# Fitting a nanobody to an archaeal TFIIS-type domain protein

A phenylalanine sits on a short helix near the end of our target, an archaeal TFIIS-type domain-containing protein. It shares the binding site with hydrophobic strand residues and acidic loops.

Target: MMKKETVRKSMTYTIDLTKIDGDGAFPCPKCGTIISPDDESEETYQIVETKVKDDELAELMLTCNKCGCTIKLTGFLSQPES

Starting nanobody: EVQLLESGGGEVQPGGSLRLSCAASGFTISNVLMSWYRQAPGKQREWVSTIGYRGNTNYAESVKGRFTISRDNAKNTLYLQMSSLRAEDTAVYYCAAFWFPRGFKSIRAGYVRPYWGQGTLVTVKP

The two are predicted to dock like this:
């Protein structure tokens, strides 16, 4: 008998790029499939939304194509101007 | 030289339609993440829609079902088809190009500044 799952849980996960080693690839926090934002084919993910703050990309919203969860990428660097 | 040139804005009655264009030069539009944004007077610039590299499309909830983003790679042009327009859609509309410096590793560690067009004004009369 399969257990009933609760459905009230938020499906948005946050991945801070400053905490990821290597080229920015990371496992999907829900299902574990490897997502690389450098994968221009977008087979494992799709880009949903770009969020800009102070004329720089601040957040990137993705959907995992394997499990459908929403992933918020943060930790994009800012370069202050003199 | 990179250039984005928006056009197609104008005045329209509520319920009307407009098609915005963003002609790109100096780069190939299919190699870049393209988005539409808008800014109403006195408000923050607001995300409207994005088209991904494979052509997947996503929309802000406020425009879903009314706006369609598309691109024509042969013309190197991004489009926003707007229908069922409302007064709250009045804004300057901008196309934005996001590309990551030094190829694919830059998304993790680099600065990503969108390149903006100059905008095209859409006015929906009350």
């Amino acid at each position: 008998m399969m257990k009933k799952e609760t459905v009230r849980k938020s499906m948005t996960y946050t991945i801070d790029l400053t905490k990821i080693d290597g080229d920015g690839a990371f496992p999907c926090p829900k299902c574990g499939t490897i997502i690389s934002p450098d994968d221009e084919s977008e087979e494992t993910y799709q880009i949903v939304e770009t969020k800009v703050k102070d004329d720089e990309l601040a957040e990137l919203m993705l959907t995992c194509n394997k499990c459908g969860c929403t992933i918020k990428l943060t930790g994009f660097l800012s370069q202050p101007e003199s | 030289e990179v250039q984005l040139l928006e056009s197609g804005g104008g005045e329209v009655q509520p319920g009307g339609s407009l098609r915005l264009s963003c002609a790109a030069s100096g780069f190939t539009i299919s190699n870049v993440l393209m988005s539409w944004y808008r800014q109403a007077p006195g408000k923050q610039r607001e995300w409207v829609s994005t088209i991904g590299y494979r052509g997947n499309t996503n929309y802000a909830e406020s425009v879903k079902g009314r706006f369609t983003i598309s691109r024509d790679n042969a013309k190197n042009t991004l489009y926003l088809q707007m229908s069922s327009l409302r007064a709250e859609d009045t804004a300057v509309y901008y196309c934005a190009a996001f590309w990551f410096p030094r190829g694919f590793k830059s998304i993790r560690a680099g600065y990503v500044r969108p390149y903006w067009g100059q905008g095209t004004l859409v006015t929906v009369k009350p």

All structures and binding outcomes here are computational estimates, and none has been measured. Numbering runs sequentially along each chain. Each variant mutates the best nanobody so far, called the template.

## Tyr111 to Arg

What does arginine do at this CDR3 position? The modelled interface improves, and this becomes the template. Tyrosine rests against target Ser78 and Gln79. Arginine forms salt bridges with target Glu56 and Glu81 and hydrogen bonds to the backbone of Leu77 and Gln79, apparently a good match for these acidic surroundings.

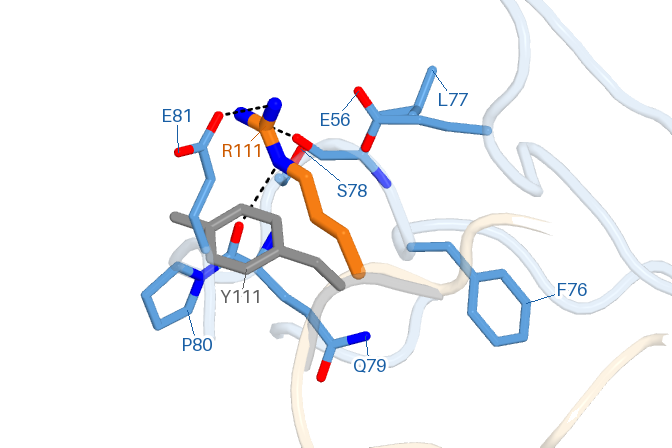
Tyr111 to Arg, with the old side chain gray, the new one orange and target residues, including Glu56 and Glu81, blue. Each close-up shows one of several predicted models, with close polar atoms joined by dashes; the text follows the consensus of the predictions, so the two can differ.

## Phe104 to Leu, Arg111 to Lys

Do these two CDR3 mutations matter? Predicted binding is about the same, so the template stays. Lysine keeps both salt bridges, suggesting that charge is what counts. Leu104 meets target Pro37, whereas phenylalanine only grazes Asp38.

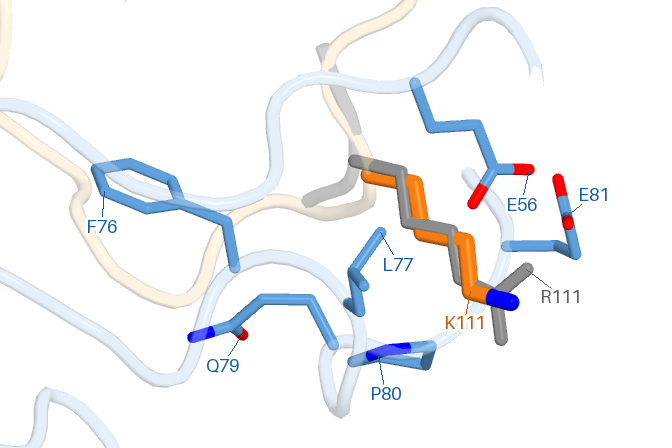
Arg111 to Lys near target Glu56, Pro80 and Glu81.

## Val112 to Asn

How does a polar side chain fare next door? The variant is expected to be a weaker binder. Asparagine keeps valine's backbone pairing and packing with target Leu57 and adds contacts with Phe76. However, binder Arg102 loses its salt bridge to target Glu40, and burying an amide among hydrophobic groups may be costly.

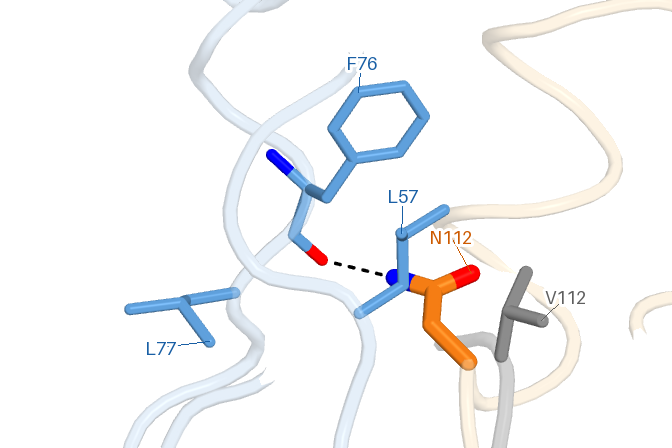
Val112 to Asn beside target Leu57 and Phe76.

## Arg108 to His

What if this CDR3 arginine becomes histidine? The calculation has no real preference, and the template is kept. Arginine touches target Gly24 and bonds to the Gly22 backbone, while histidine finds no lasting partner. Those contacts may be dispensable, or offset by new packing from binder Phe104.

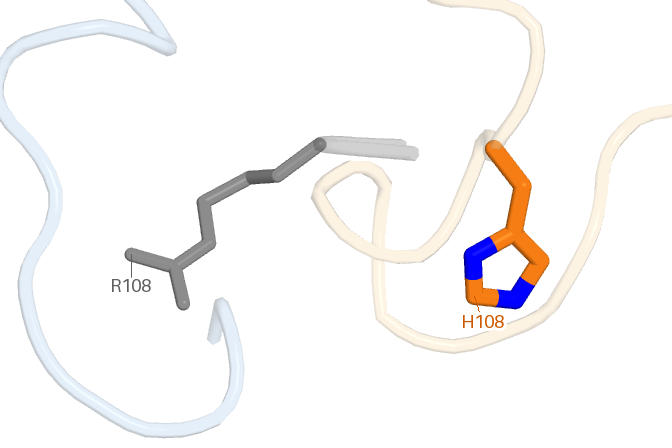
Arg108 to His, with the old binder overlaid on the new pose and no target residue near enough to draw.

## Gly52 to Ile

What does added bulk do in CDR2? The modelled interface deteriorates. Glycine hardly reaches target Glu42, and isoleucine settles against Ile47. Meanwhile binder Tyr53 loses its backbone hydrogen bond to target Glu42, so the larger side chain may disturb the loop.

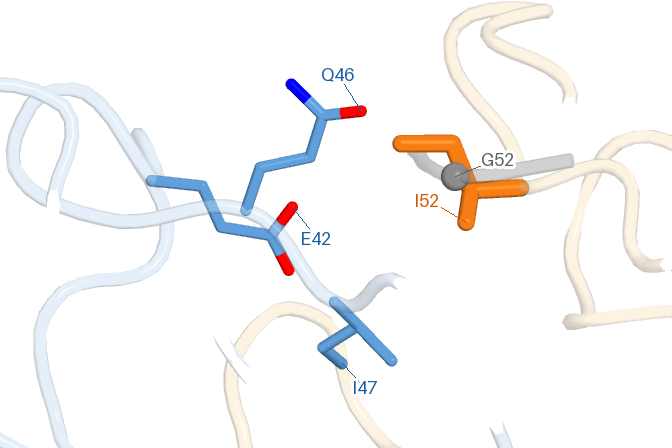
Gly52 to Ile among target Glu42, Gln46 and Ile47.

## Tyr53 to Val, Ser106 to Ala, Arg111 to Tyr

How do these mutations across CDR2 and CDR3 combine? They give a poorer predicted binder, with a shifted pose. Val53 still touches target Glu42 but lacks the backbone hydrogen bond, Ala106 gives up serine's bonds to target Asp38, and Tyr111 forfeits both salt bridges. Any of these losses could contribute.

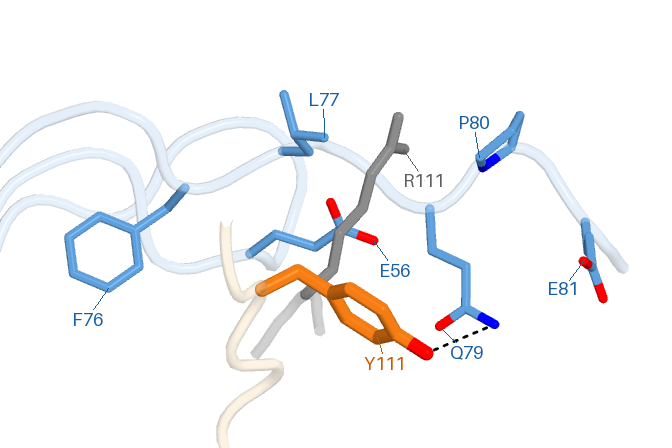
Arg111 to Tyr near target Glu56, Gln79 and Glu81.

## Gly52 to Thr, Arg54 to Gln, Arg113 to His

What about adding a threonine while replacing two arginines? The calculation favors this variant, making it the template. Unlike glycine, Thr52 hydrogen bonds to target Glu42. Gln54 bonds to the same glutamate through its backbone, replacing arginine's bond to target Ser41, and binder Asn56 joins in.

In CDR3, His113 lies against target Glu56, where arginine only brushed Asp55. Surrounding a carboxylate with donors plausibly helps, though no mutation can be credited alone.

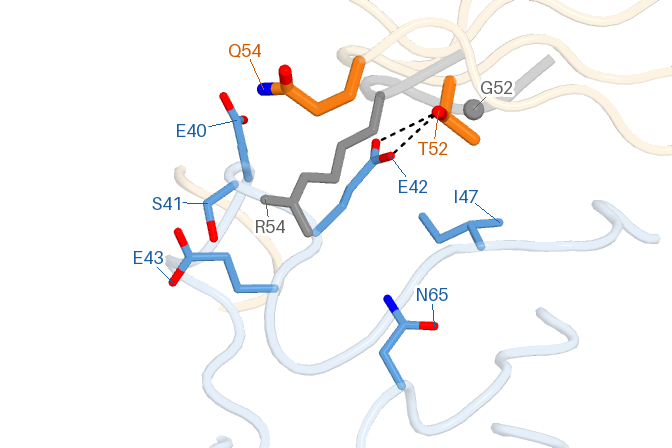
Arg54 to Gln and Gly52 to Thr around target Glu40, Ser41 and Glu42.

## Gln54 to Gly, Arg111 to Tyr

How does the new template take this pair? The result is expected to be a much weaker binder. Gly54 loses nearly all of glutamine's hold on target Glu42. Tyr111 has no stable contact in place of arginine's salt bridges, and binder Val112 loses its backbone pairing with target Leu57.

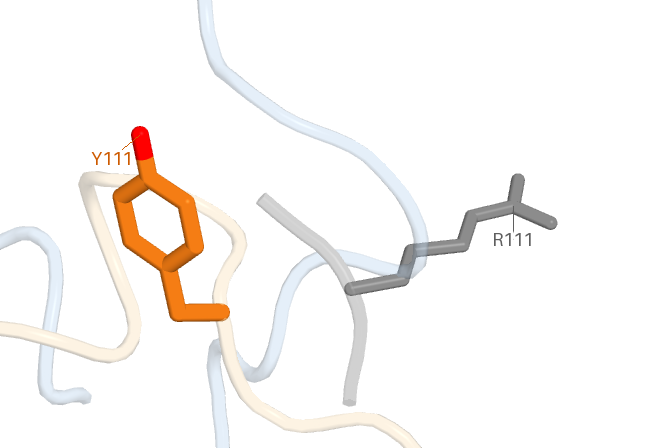
Arg111 to Tyr, with the old binder superimposed on the new pose and no target residue within drawing range.

## Phe100 to Leu, Lys105 to Trp

What happens when CDR3 loses one aromatic residue and gains another? The variant is a better predicted binder and becomes the template. Lys105 simply leans on target Asp38. Tryptophan nestles among target Phe26, Ile35, Pro37, Tyr45, Leu60, Leu62, Leu73 and Phe76, and hydrogen bonds to the Gly24 backbone.

Leu100 largely gives up phenylalanine's packing on target Leu57 and Leu60. Filling the hydrophobic pocket seems the likelier source of the gain, but the mutations are not tested separately.

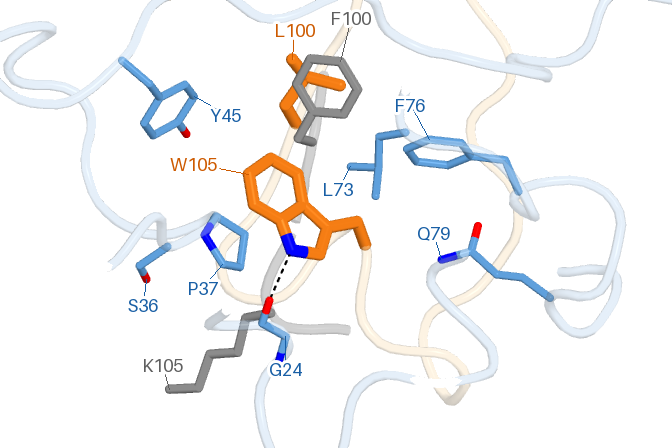
Lys105 to Trp and Phe100 to Leu, with the old binder overlaid on the new pose, near target Gly24, Tyr45, Leu73 and Phe76.

## Arg111 to Tyr

With tryptophan in place, what does tyrosine alone do at 111? It is strongly disfavored by the calculation. The ring lies against target Ser78 and Gln79, but the Glu56 salt bridge and the bonds to the target backbone disappear. Packing apparently cannot replace that polar network.

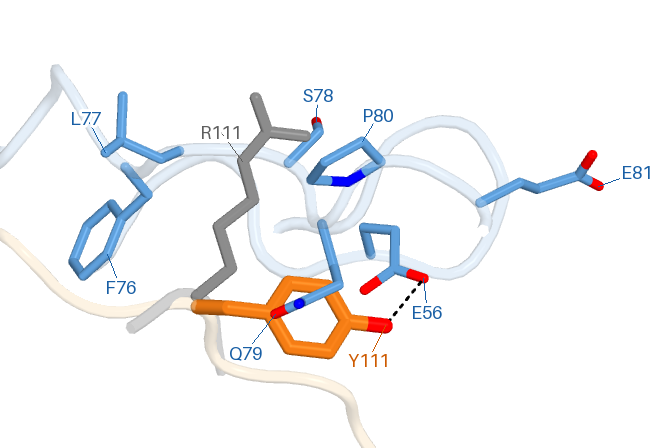
Arg111 to Tyr beside target Glu56, Ser78 and Gln79.

## Thr52 to Asn

Are two small polar residues interchangeable here? No, the modelled interface deteriorates sharply. Asparagine loses threonine's hydrogen bond to target Glu42, and the backbones of binder Tyr53 and Gln54 let go of it too. Threonine's particular shape and hydroxyl may organize the whole loop.

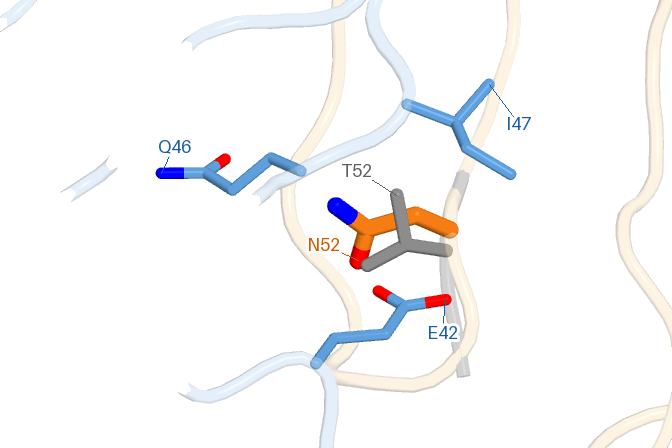
Thr52 to Asn with target Glu42, Gln46 and Ile47.

## Phe104 to Ile, Ile107 to His

What comes of mutating both sides of the tryptophan? Weaker binding is predicted. Ile104 keeps target Phe76 but loses Pro37, Leu60 and a backbone bond to Gln79. His107 keeps target Thr18 but loses Leu17 and Ser78. Both seem to cover this surface less fully.

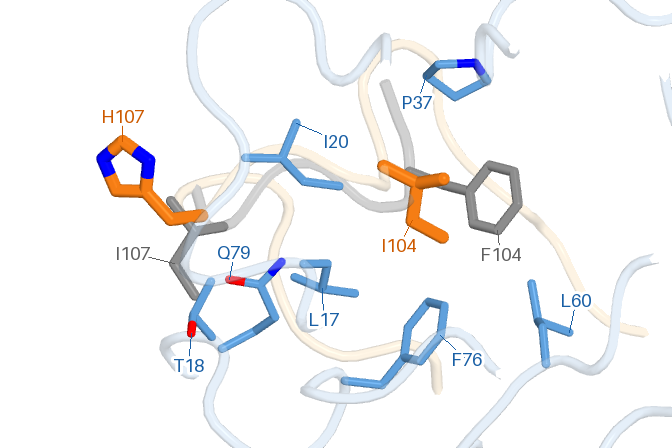
Ile107 to His and Phe104 to Ile near target Leu17, Thr18, Pro37 and Phe76.

## Phe104 to Tyr, Ile107 to Met

And tyrosine and methionine at the same positions? The modelled interface holds level, leaving the template unchanged. Tyrosine reproduces phenylalanine's contacts, while methionine keeps isoleucine's and adds target Gln79. An aromatic ring paired with a nonpolar chain appears sufficient.

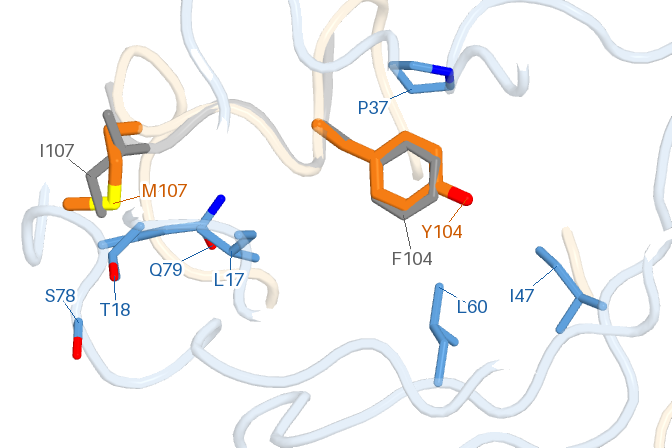
Phe104 to Tyr and Ile107 to Met among target Leu17, Pro37, Leu60 and Gln79.

## Arg102 to His, Pro114 to His

How does CDR3 respond to two more histidines? The variant is a far poorer predicted binder. His102 still touches target Asp38 but lacks arginine's salt bridge. His114 meets target Glu56, which proline only skims, and binder Trp105 loses its bond to target Gly24. Lost charge, lost proline rigidity or both may be responsible.

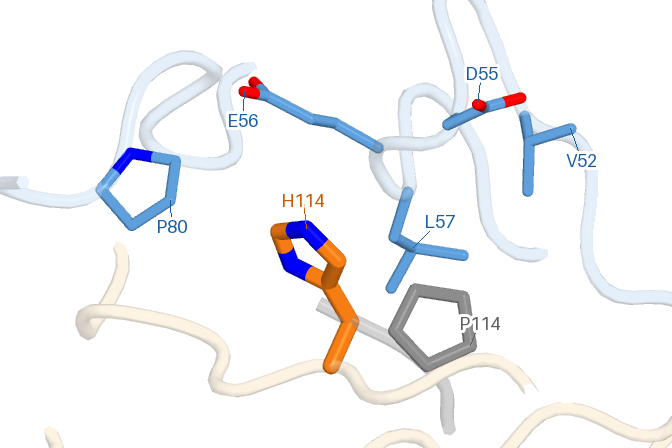
Pro114 to His beside target Val52, Asp55 and Glu56.

## Ser106 to Ala

What follows from removing one CDR3 hydroxyl? The calculation disfavors it. Alanine stays against target Asp23, but the backbones of binder residues 104 and 106 no longer bond to target Gln79. Serine may help indirectly, by shaping the loop.

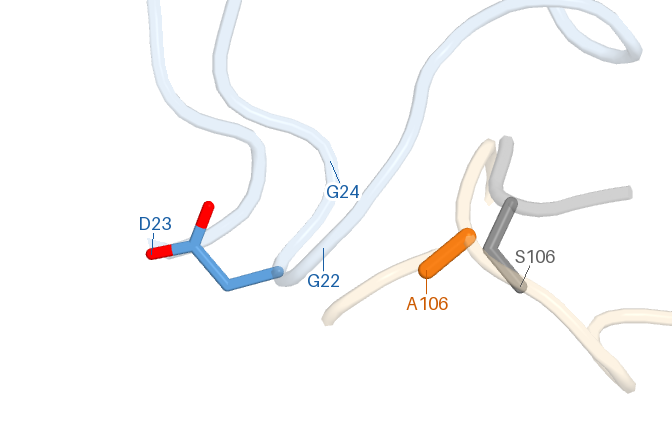
Ser106 to Ala next to target Gly22, Asp23 and Gly24.

## Tyr53 to Arg, Arg102 to Lys, Phe104 to Leu

What does this reshuffling of charges and rings do? The variant is expected to bind much more weakly. Arg53 gains a salt bridge to target Glu40 but loses the backbone bond to Glu42. Lys102 scarcely reaches target Asp38, arginine's partner, and Leu104 retains only target Phe76. The individual costs cannot be separated.

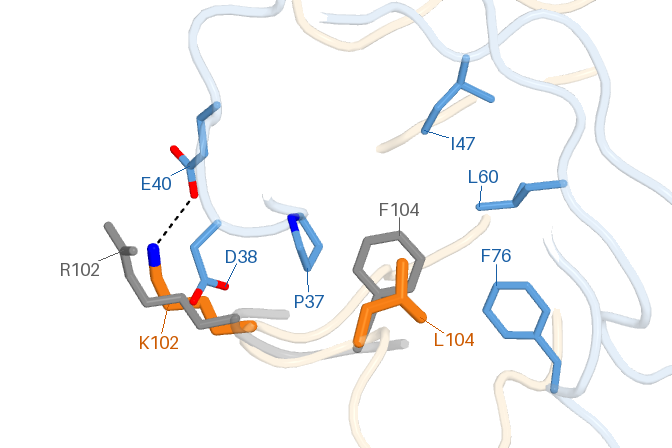
Phe104 to Leu and Arg102 to Lys near target Pro37, Asp38 and Phe76.

## What this target wants

The best design is the template formed by Phe100 to Leu and Lys105 to Trp, which also carries Gly52 to Thr, Arg54 to Gln, Tyr111 to Arg and Arg113 to His. It is a far better predicted binder than the start, with a confidently modelled interface.

Final nanobody: EVQLLESGGGEVQPGGSLRLSCAASGFTISNVLMSWYRQAPGKQREWVSTITYQGNTNYAESVKGRFTISRDNAKNTLYLQMSSLRAEDTAVYYCAAFWLPRGFWSIRAGRVHPYWGQGTLVTVKP

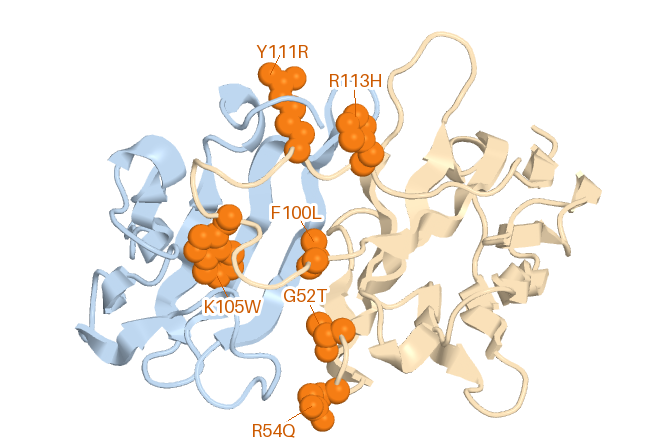
The final complex, with the target pale blue, the binder pale orange and side chains that differ from the start as orange spheres.

The predictions favor a CDR3 that fills the hydrophobic pocket beside target Phe76 with Trp105, supported by an aromatic ring at 104, serine at 106 and a nonpolar chain at 107. They also favor well-placed positive charges, with binder Arg111 facing target Glu56 and the nearby C-terminal backbone, and probably binder Arg102 facing target Asp38.

In CDR2, they favor Thr52 within a cluster of donors around target Glu42. Along the strands, binder Val112 pairs with target Leu57, while binder Ser35, Tyr37 and Phe98, never mutated here, hold target Thr50.

The calculations argue against tyrosine at binder position 111, isoleucine or asparagine at 52, asparagine at 112 and alanine at 106. Once Trp105 is present, variants without a ring at 104 also fare worse, though always alongside other mutations.